The target is a carbohydrate binding module family 25 domain-containing protein from unclassified Eubacteriales.

Target sequence: MSYNNFDTGVNVTPAPVTSNGIVEVNYSGILSKNGAKELYLHYGSSYLEDWANVSDIKMSKNSNGAFSANLSVPVGNKLNLCFRDTAYNWDNNNGKNYIYDINK

Starting binder sequence: LKITRKTLRKIVYKAPSEMAHGDPNEAKEFNKEVKKIEKEHESLLDIVKEIIKATRNAIKSSKRPKVKKALKKLLKDLKKAEKELKKQQ

Co-folded model of the target and the binder:
């Protein structure tokens, strides 16, 4: 069982993240708390530092103001996530992004 | 044809989406600088001049060709906006 009490407002399920698996990304971080009406999930994979397979997904807003999107996990060592609103404010975890190891 | 705060924002904030080809941190940091400039100056012409300076500095410091290309395009559009604002004085 995986569980996080330090809620950053970002959750990826299921764990572990696997190549070509489908994951749901849930977001209730600072952009949502500040009242964003639309958000985009910006993601890509990396082996080292450079991102590949970069995509943007418009997220679905639920009734409590949180956002979700489904993605197919690209090949690589790490799945990198961040979020932006329509005014191009970014939540990229203070430059670190939201990073998940990809299991093969 | 009149440069307003709204039309300037369209010019400036479109470039960060092109800059975010991959890790968006450069786009995020550039947007923060632009927003700071907007808050610190009253004159739209002064805002554009300061954003031009910030754009040139970002071009010099970026190591990513696609980011440099986006910033050079922005610089061209900003210089055009500066010229139009001088006509509006």
């Amino acid at each position: 069982m995986s569980y996080n009490n330090f809620d950053t407002g970002v959750n990826v399920t299921p764990a572990p993240v696997t190549s070509n698996g489908i994951v749901e990304v849930n977001y209730s971080g600072i952009l949502s708390k500040n009242g964003a009406k639309e958000l985009y999930l910006h993601y890509g994979s990396s082996y080292l530092e450079d991102w590949a397979n970069v995509s943007d997904i418009k997220m679905s807003k639920n009734s409590n103001g949180a956002f979700s999107a489904n993605l197919s996990v690209p090949v690589g060592n790490k799945l990198n996530l961040c979020f932006r609103d329509t005014a191009y404010n970014w939540d990229n975890n203070n430059g670190k992004n939201y990073i998940y190891d990809i299991n093969k | 044809l009149k440069i307003t705060r709204k039309t300037l924002r369209k010019i400036v904030y479109k470039a960060p989406s092109e800059m975010a080809h991959g890790d968006p941190n450069e786009a995020k940091e550039f947007n923060k600088e632009v927003k700071k400039i907007e808050k610190e100056h009253e004159s739209l012409l002064d805002i554009v001049k300061e954003i031009i300076k910030a754009t040139r500095n970002a071009i010099k410091s970026s190591k990513r060709p696609k980011v440099k290309k986006a910033l050079k395009k922005l610089l061209k559009d900003l210089k055009k906006a500066e010229k139009e604002l001088k006509k509006q004085q």

All structures and binding outcomes described here are computed predictions, and none has been measured.

Trial 1 introduces D23N and K28S into the binder, and predicted affinity is higher than that of the starting design. Loop residue N23 keeps the aspartate's contact with target W51 and its hydrogen bond to target N97. In helix 2, S28 stays against target W90 but gives up the lysine's contacts with target N92, while binder N25 gains packing and a hydrogen bond to the backbone of target G95. The shorter side chain may let helix 2 settle closer, although the two mutations are not separated. This variant becomes the reference, meaning the best design so far, on which further mutations are made.

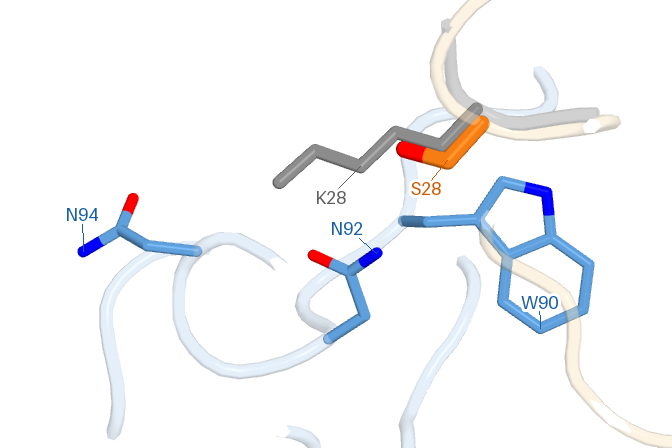
K28S beside target W90, N92 and N94, with the old side chain in gray, the new one in orange and target residues in blue. Each close-up shows one of several predicted models, with close polar atoms joined by dashes; the text counts only contacts that most of the models share.

In trial 2, the helix 1 variant K10E/Y13N/P16L behaves as an improved binder in the prediction. Position 10 has no lasting contact with the target, and positions 13 and 16 lie against target Y88 both before and after. Binder S17 now joins them, and binder N31 adds a hydrogen bond to the backbone of target A87. Removing a bulky ring and a helix-disrupting proline plausibly improves the fit around Y88. All three mutations are carried forward.

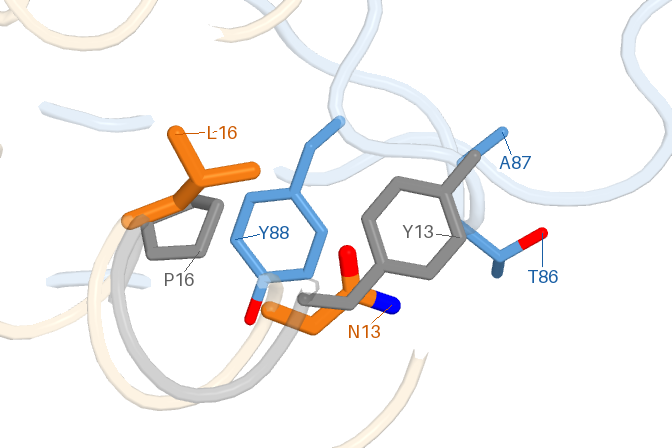
Y13N and P16L with target T86, A87 and Y88.

If R9I, N13M and A20Y are engineered into the reference, as in trial 3, the target is expected to find it a much looser partner. Position 9 remains off the interface, and M13 still meets target Y88. Y20 keeps the alanine's backbone hydrogen bond to target H42 and its contact with target W90, and also reaches Y88. Binder P24 gains contact with H42, but the hydrogen bonds from binder N25 to target N97 and from binder K35 to target N89 disappear. Added bulk near Y88 may shift helix 2. The reference is unchanged.

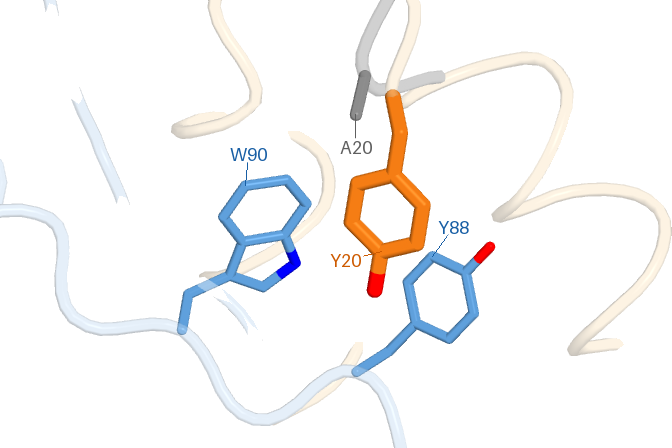
A20Y with target Y88 and W90.

In trial 4, the H21S/K35Q/L85A variant is predicted to bind more favorably than the reference. Loop residue S21 grazes target V54, whereas the histidine had no stable contact, and position 85 in helix 4 stays clear of the target. Q35 in helix 2 keeps the lysine's hydrogen bond to target N89 but loses one to the backbone of target A87. Binder P24 gains contact with target H42, which may reflect a better-seated loop, though no single mutation can be credited. This variant is the new reference.

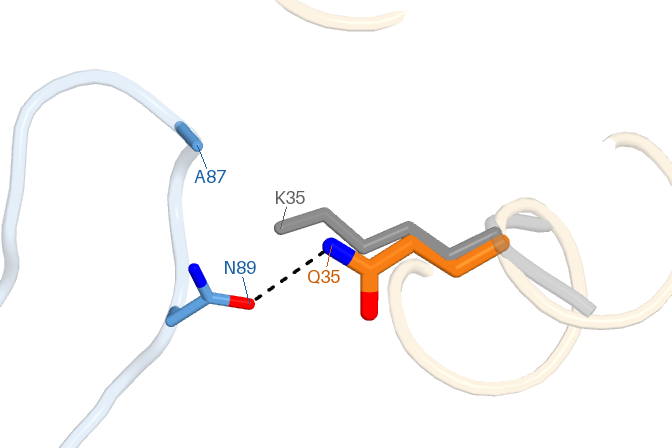
K35Q with target A87 and N89.

Trial 5 pairs G22L with N23M, which seems to diminish predicted affinity sharply. The variant cannot be placed reliably on the target. In the reference, the backbone of G22 hydrogen-bonds to target H42, and N23 engages target W51 and N97. Glycine allows backbone angles that are costly for leucine, so the loop may lose its shape, and methionine lacks the amide that bonds to N97. Neither mutation is kept.

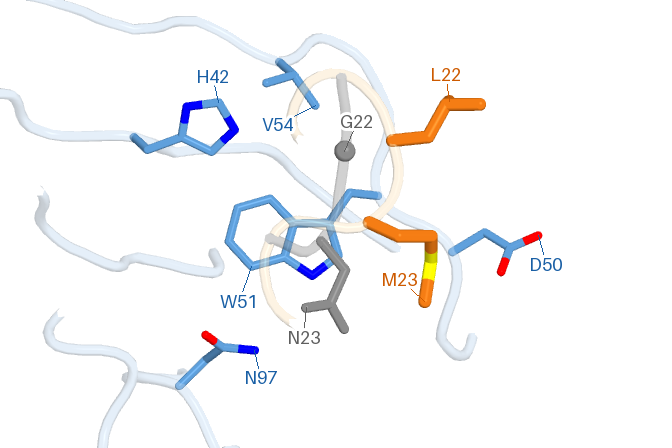
G22L and N23M with target H42, W51, V54 and N97.

For L16A and P24A in trial 6, computed affinity is far lower than that of the reference. A16 only brushes target Y88, which the leucine covered. At the start of helix 2, P24 fits among target H42, W51, C82 and W90, whereas A24 reaches only W90. Binder N23 also loses its hydrogen bond to target N97. The likely cause is lost packing, particularly where the proline ring fills a largely aromatic pocket. The reference stands.

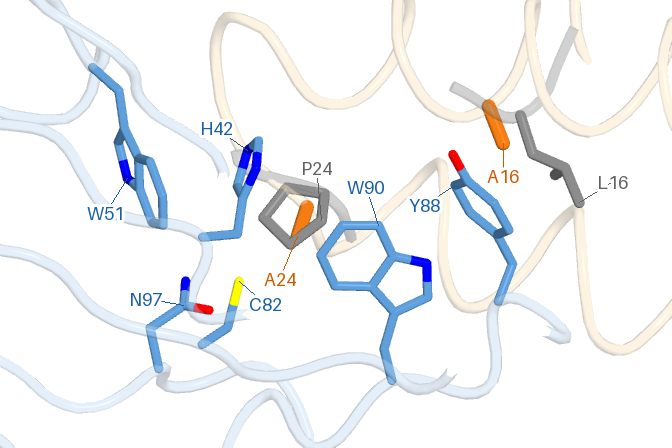
P24A and L16A with target H42, W51, C82, Y88, W90 and N97.

The E50G/E84K variant of trial 7 is modelled as a binder roughly equivalent to the reference. These positions lie in helices 3 and 4, and neither engages the target before or after mutation. That probably explains why removing one charge and reversing another has so little effect. The mutations are not adopted.

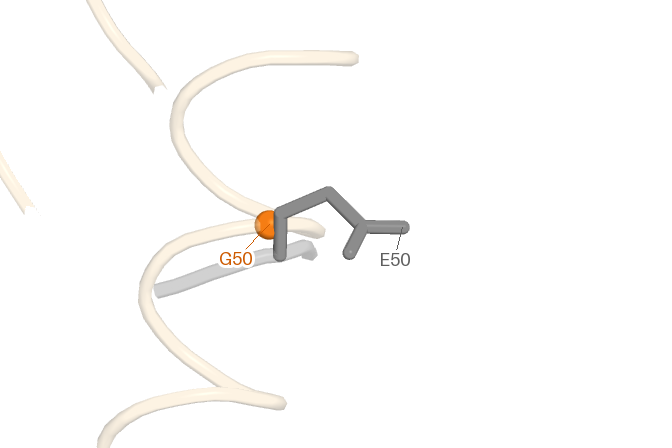
E50G, with no target residue close enough to be drawn.

With A20T, N23F and P24K installed in trial 8, the binder is predicted to be a far looser partner. No dependable arrangement of the complex emerges. The original residues contact target H42, W51, C82, W90 and N97, so the center of the interface changes all at once. Lysine seems poorly suited to the proline's snug pocket, and the branched threonine and large phenylalanine may crowd the loop. The variant is discarded.

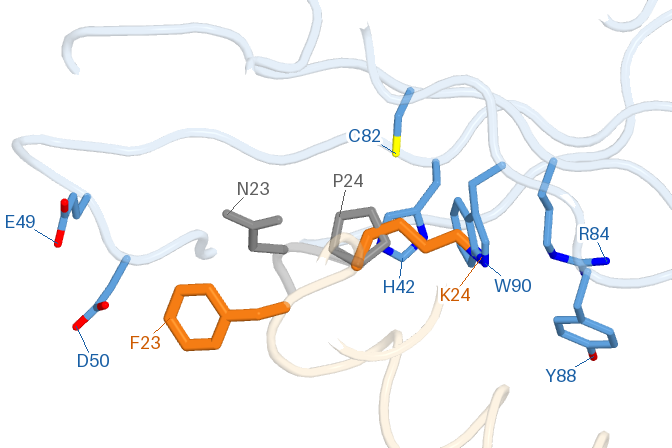
P24K and N23F laid onto the earlier design's pose, with target residues including H42, C82, Y88 and W90.

In trial 9, the S17Y/P24R/N25I variant is modelled as binding much less favorably than the reference. Its position on the target is uncertain. In the reference, S17 lies against target Y88, P24 fills the pocket, and N25 hydrogen-bonds to target N92, N97 and the G95 backbone. An isoleucine side chain cannot make those bonds, and arginine is probably too long and polar for the pocket. None of the mutations is retained.

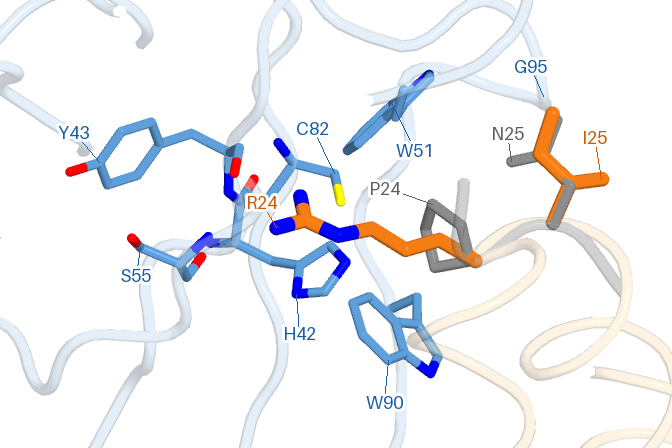
P24R and N25I laid onto the earlier design's pose, with target residues including H42, W51, C82, W90 and G95.

G22L and N31L, combined in trial 10, appear to weaken predicted binding greatly. The model again finds no trustworthy placement. N31 in helix 2 normally hydrogen-bonds to the backbone of target A87 and Y88, which a leucine side chain cannot do. G22L is shared with trial 5, which points toward a need for glycine next to target H42, although the mutation is not tested alone. The reference is retained.

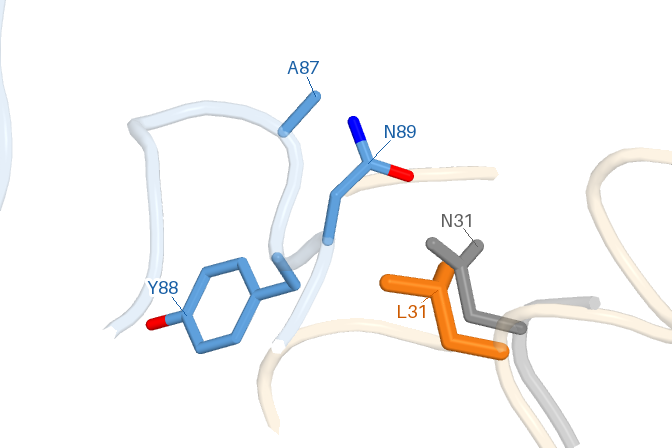
N31L with target A87, Y88 and N89.

Trial 11 makes L16V, N23E and S28A, and predicted affinity is about the same as that of the reference. V16 maintains the contact with target Y88, and A28 the contact with target W90. E23 still rests against target W51 but no longer hydrogen-bonds to target N97. That bond and the serine hydroxyl at position 28 therefore seem dispensable, at least in this combination. The reference does not change.

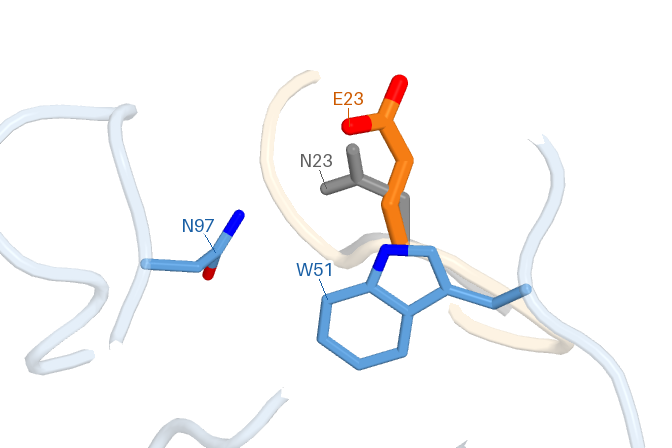
N23E with target W51 and N97.

In trial 12, the E10R/S28K/Q35R variant is predicted to be a compromised binder. Position 10 stays away from the interface, and R35 preserves the hydrogen bond to target N89. K28 keeps the contact with target W90 and regains packing and a hydrogen bond with target N92, so the contacts do not explain the decline. The added positive charge, or the cost of ordering long, flexible side chains, may contribute. These mutations are dropped.

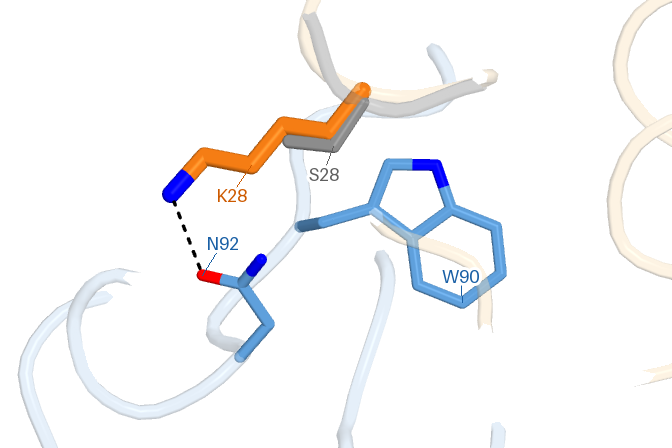
S28K with target W90 and N92.

If N13F and S28L are built in, as in trial 13, the target is expected to hold the binder far more loosely. F13 extends the asparagine's contact with target Y88 to target A87, and L28 reaches target N92 as well as W90. The wider contact brings no benefit, perhaps because larger side chains hold helices 1 and 2 away from their preferred positions. This reading agrees with the predicted gains in trials 1 and 2, where these residues become smaller. The reference stays.

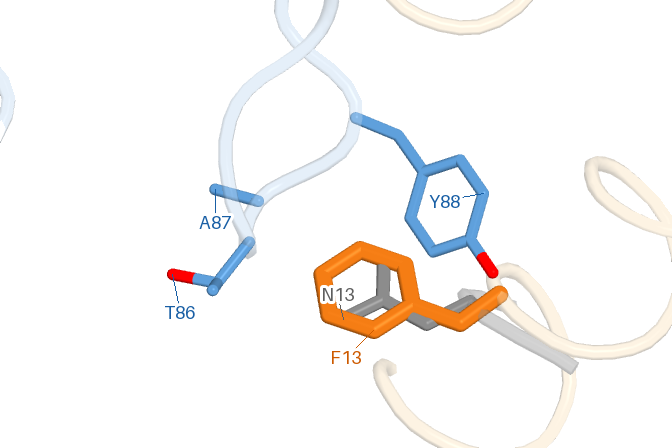
N13F with target T86, A87 and Y88.

The N25H/A27E variant of trial 14 is predicted to bind less favorably than the reference. H25 makes only glancing contact with target N92 and G95, and the asparagine's hydrogen bonds to these residues and to target N97 are gone. Nearby in helix 2, E27 skims target W90 as the alanine did. Binder A20 also loses its hold on target H42 and W90. The histidine ring apparently cannot reproduce the amide's bonding geometry, and the loop may shift as a result. The variant is set aside.

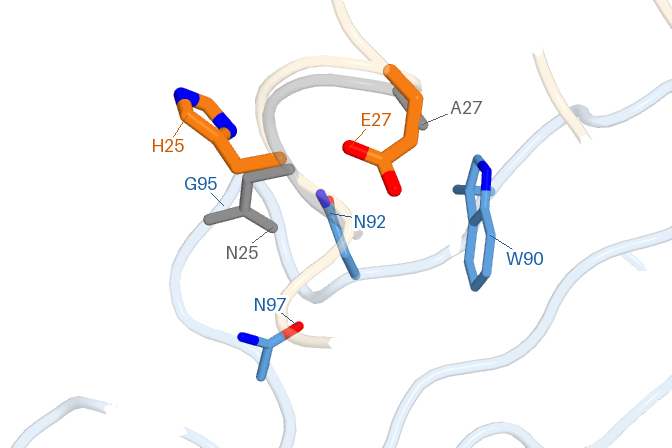
N25H and A27E with target W90, N92, G95 and N97.

Trial 15 combines G22A, N23P and A27L, which seem to reduce modelled affinity severely. No reliable bound structure is obtained. Alanine and proline both restrict the backbone of a loop that normally meets target H42, W51 and N97, and leucine adds bulk at the edge of target W90. Distortion of the loop is a plausible cause, consistent with the other variants lacking G22. Nothing is carried forward.

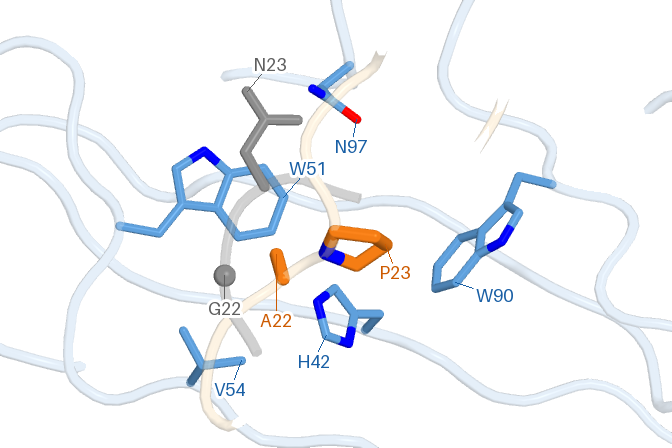
N23P and G22A laid onto the earlier design's pose, with target H42, W51, V54, W90 and N97.

With A20Q and N31M in trial 16, computed affinity is lower than that of the reference. Q20 preserves the backbone hydrogen bond to target H42 and the contact with target W90, and adds packing against H42. M31 leans on target Y88 but forfeits the asparagine's hydrogen bonds to the backbone of target A87 and Y88. Nonpolar contact seems a poor substitute for those bonds, though the larger residue at position 20 may also contribute. The reference is kept.

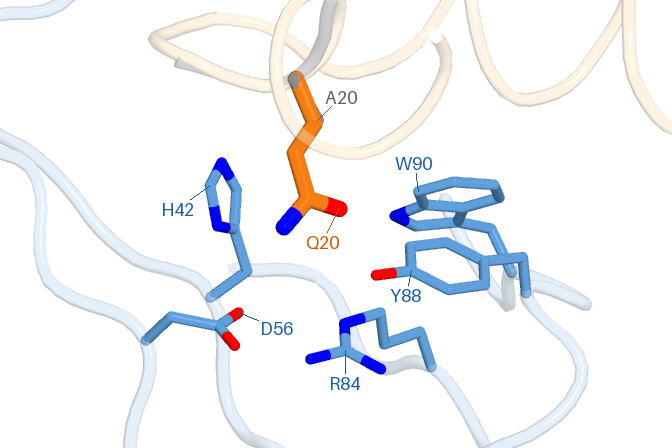
A20Q with target residues including H42, R84, Y88 and W90.

The trial 17 variant, N13Q/N23Q/A27M, behaves as a badly compromised binder in the prediction. Q13 remains against target Y88, and Q23 keeps target W51 but loses the hydrogen bond to target N97. M27 presses more fully on target W90, while binder A20 loses target H42 and W90 and binder P24 also loses H42. Because the N97 bond is lost without evident cost in trial 11, displacement of the loop is the likelier cause, possibly through bulk at position 27. The variant is not pursued.

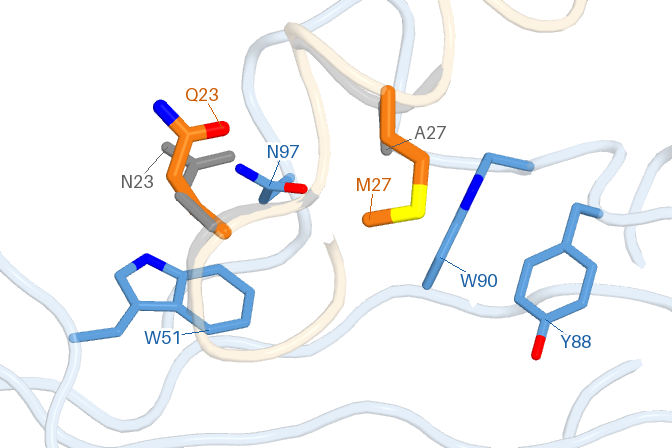
N23Q and A27M with target W51, Y88, W90 and N97.

If A20S and S21R are introduced, as in trial 18, the target is expected to find the binder an essentially unchanged partner. S20 reproduces the alanine's backbone hydrogen bond to target H42 and its contact with target W90, presumably because it is nearly as small. R21, like the serine, only just reaches target V54, which suggests that this peripheral position has room to spare. The reference remains in place.

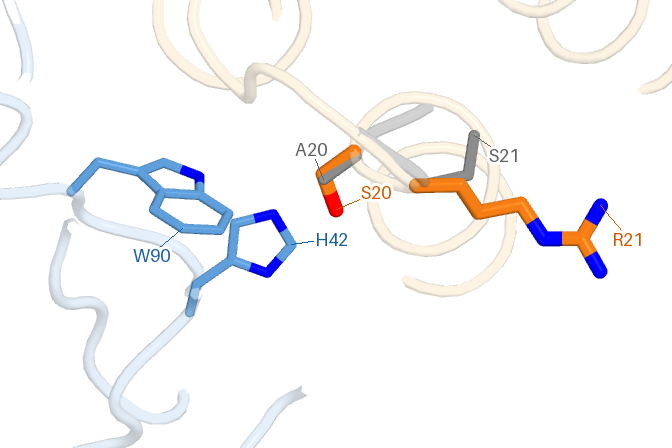
A20S and S21R with target H42 and W90.

In trial 19, the S28K/Q35K variant is computed to bind less favorably than the reference. K35 keeps the hydrogen bond to target N89. K28 lies against target W90 and N92 and adds hydrogen bonds to N92 and the W90 backbone. As in trial 12, the extra contacts do not account for the result. Both trials also place a basic residue at position 35, so the effect cannot be assigned to K28 alone. Neither lysine is adopted.

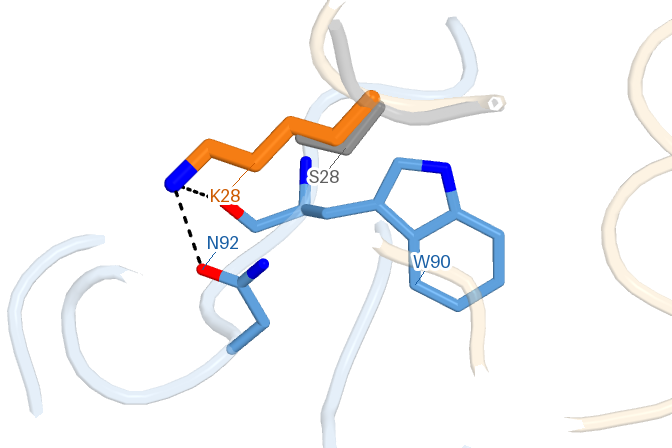
S28K with target W90 and N92.

The best design overall is the trial 4 variant, which carries K10E, Y13N, P16L, H21S, D23N, K28S, K35Q and L85A. It is predicted to bind far better than the starting design, and its interface is modelled with confidence.

Final binder sequence: LKITRKTLREIVNKALSEMASGNPNEASEFNKEVQKIEKEHESLLDIVKEIIKATRNAIKSSKRPKVKKALKKLLKDLKKAEKEAKKQQ

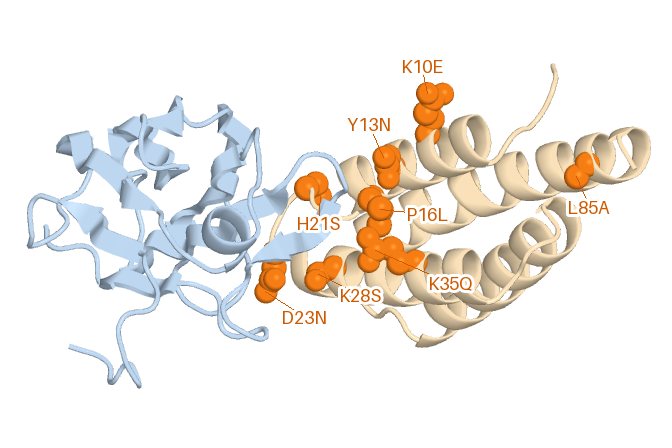
The final complex, with the target in pale blue, the binder in pale orange and side chains that differ from the start as orange spheres.

The predictions favor a binder that fits compact side chains closely against the target's aromatic residues and surrounds them with neutral hydrogen-bonding groups, although every inference rests on mutations made in combination. At the center, they favor proline at binder position 24 among target H42, W51, C82 and W90, glycine at 22, and alanine or serine at 20. Position 23, against target W51, suits asparagine and tolerates glutamate. Asparagine is preferred at 25 for target N92, G95 and N97, and at 31 for the backbone of target A87 and Y88, while glutamine at 35 serves target N89. Target Y88 is best met by asparagine at 13, leucine or valine at 16 and serine at 17, and target W90 by alanine at 27 and serine or alanine at 28. Positions 21, 50 and 84 appear permissive. The predictions disfavor replacing G22 or P24, removing the amides at 25 and 31, adding bulk at 13, 20, 27 or 28, and pairing long basic residues at 28 and 35, even when such changes create more contacts.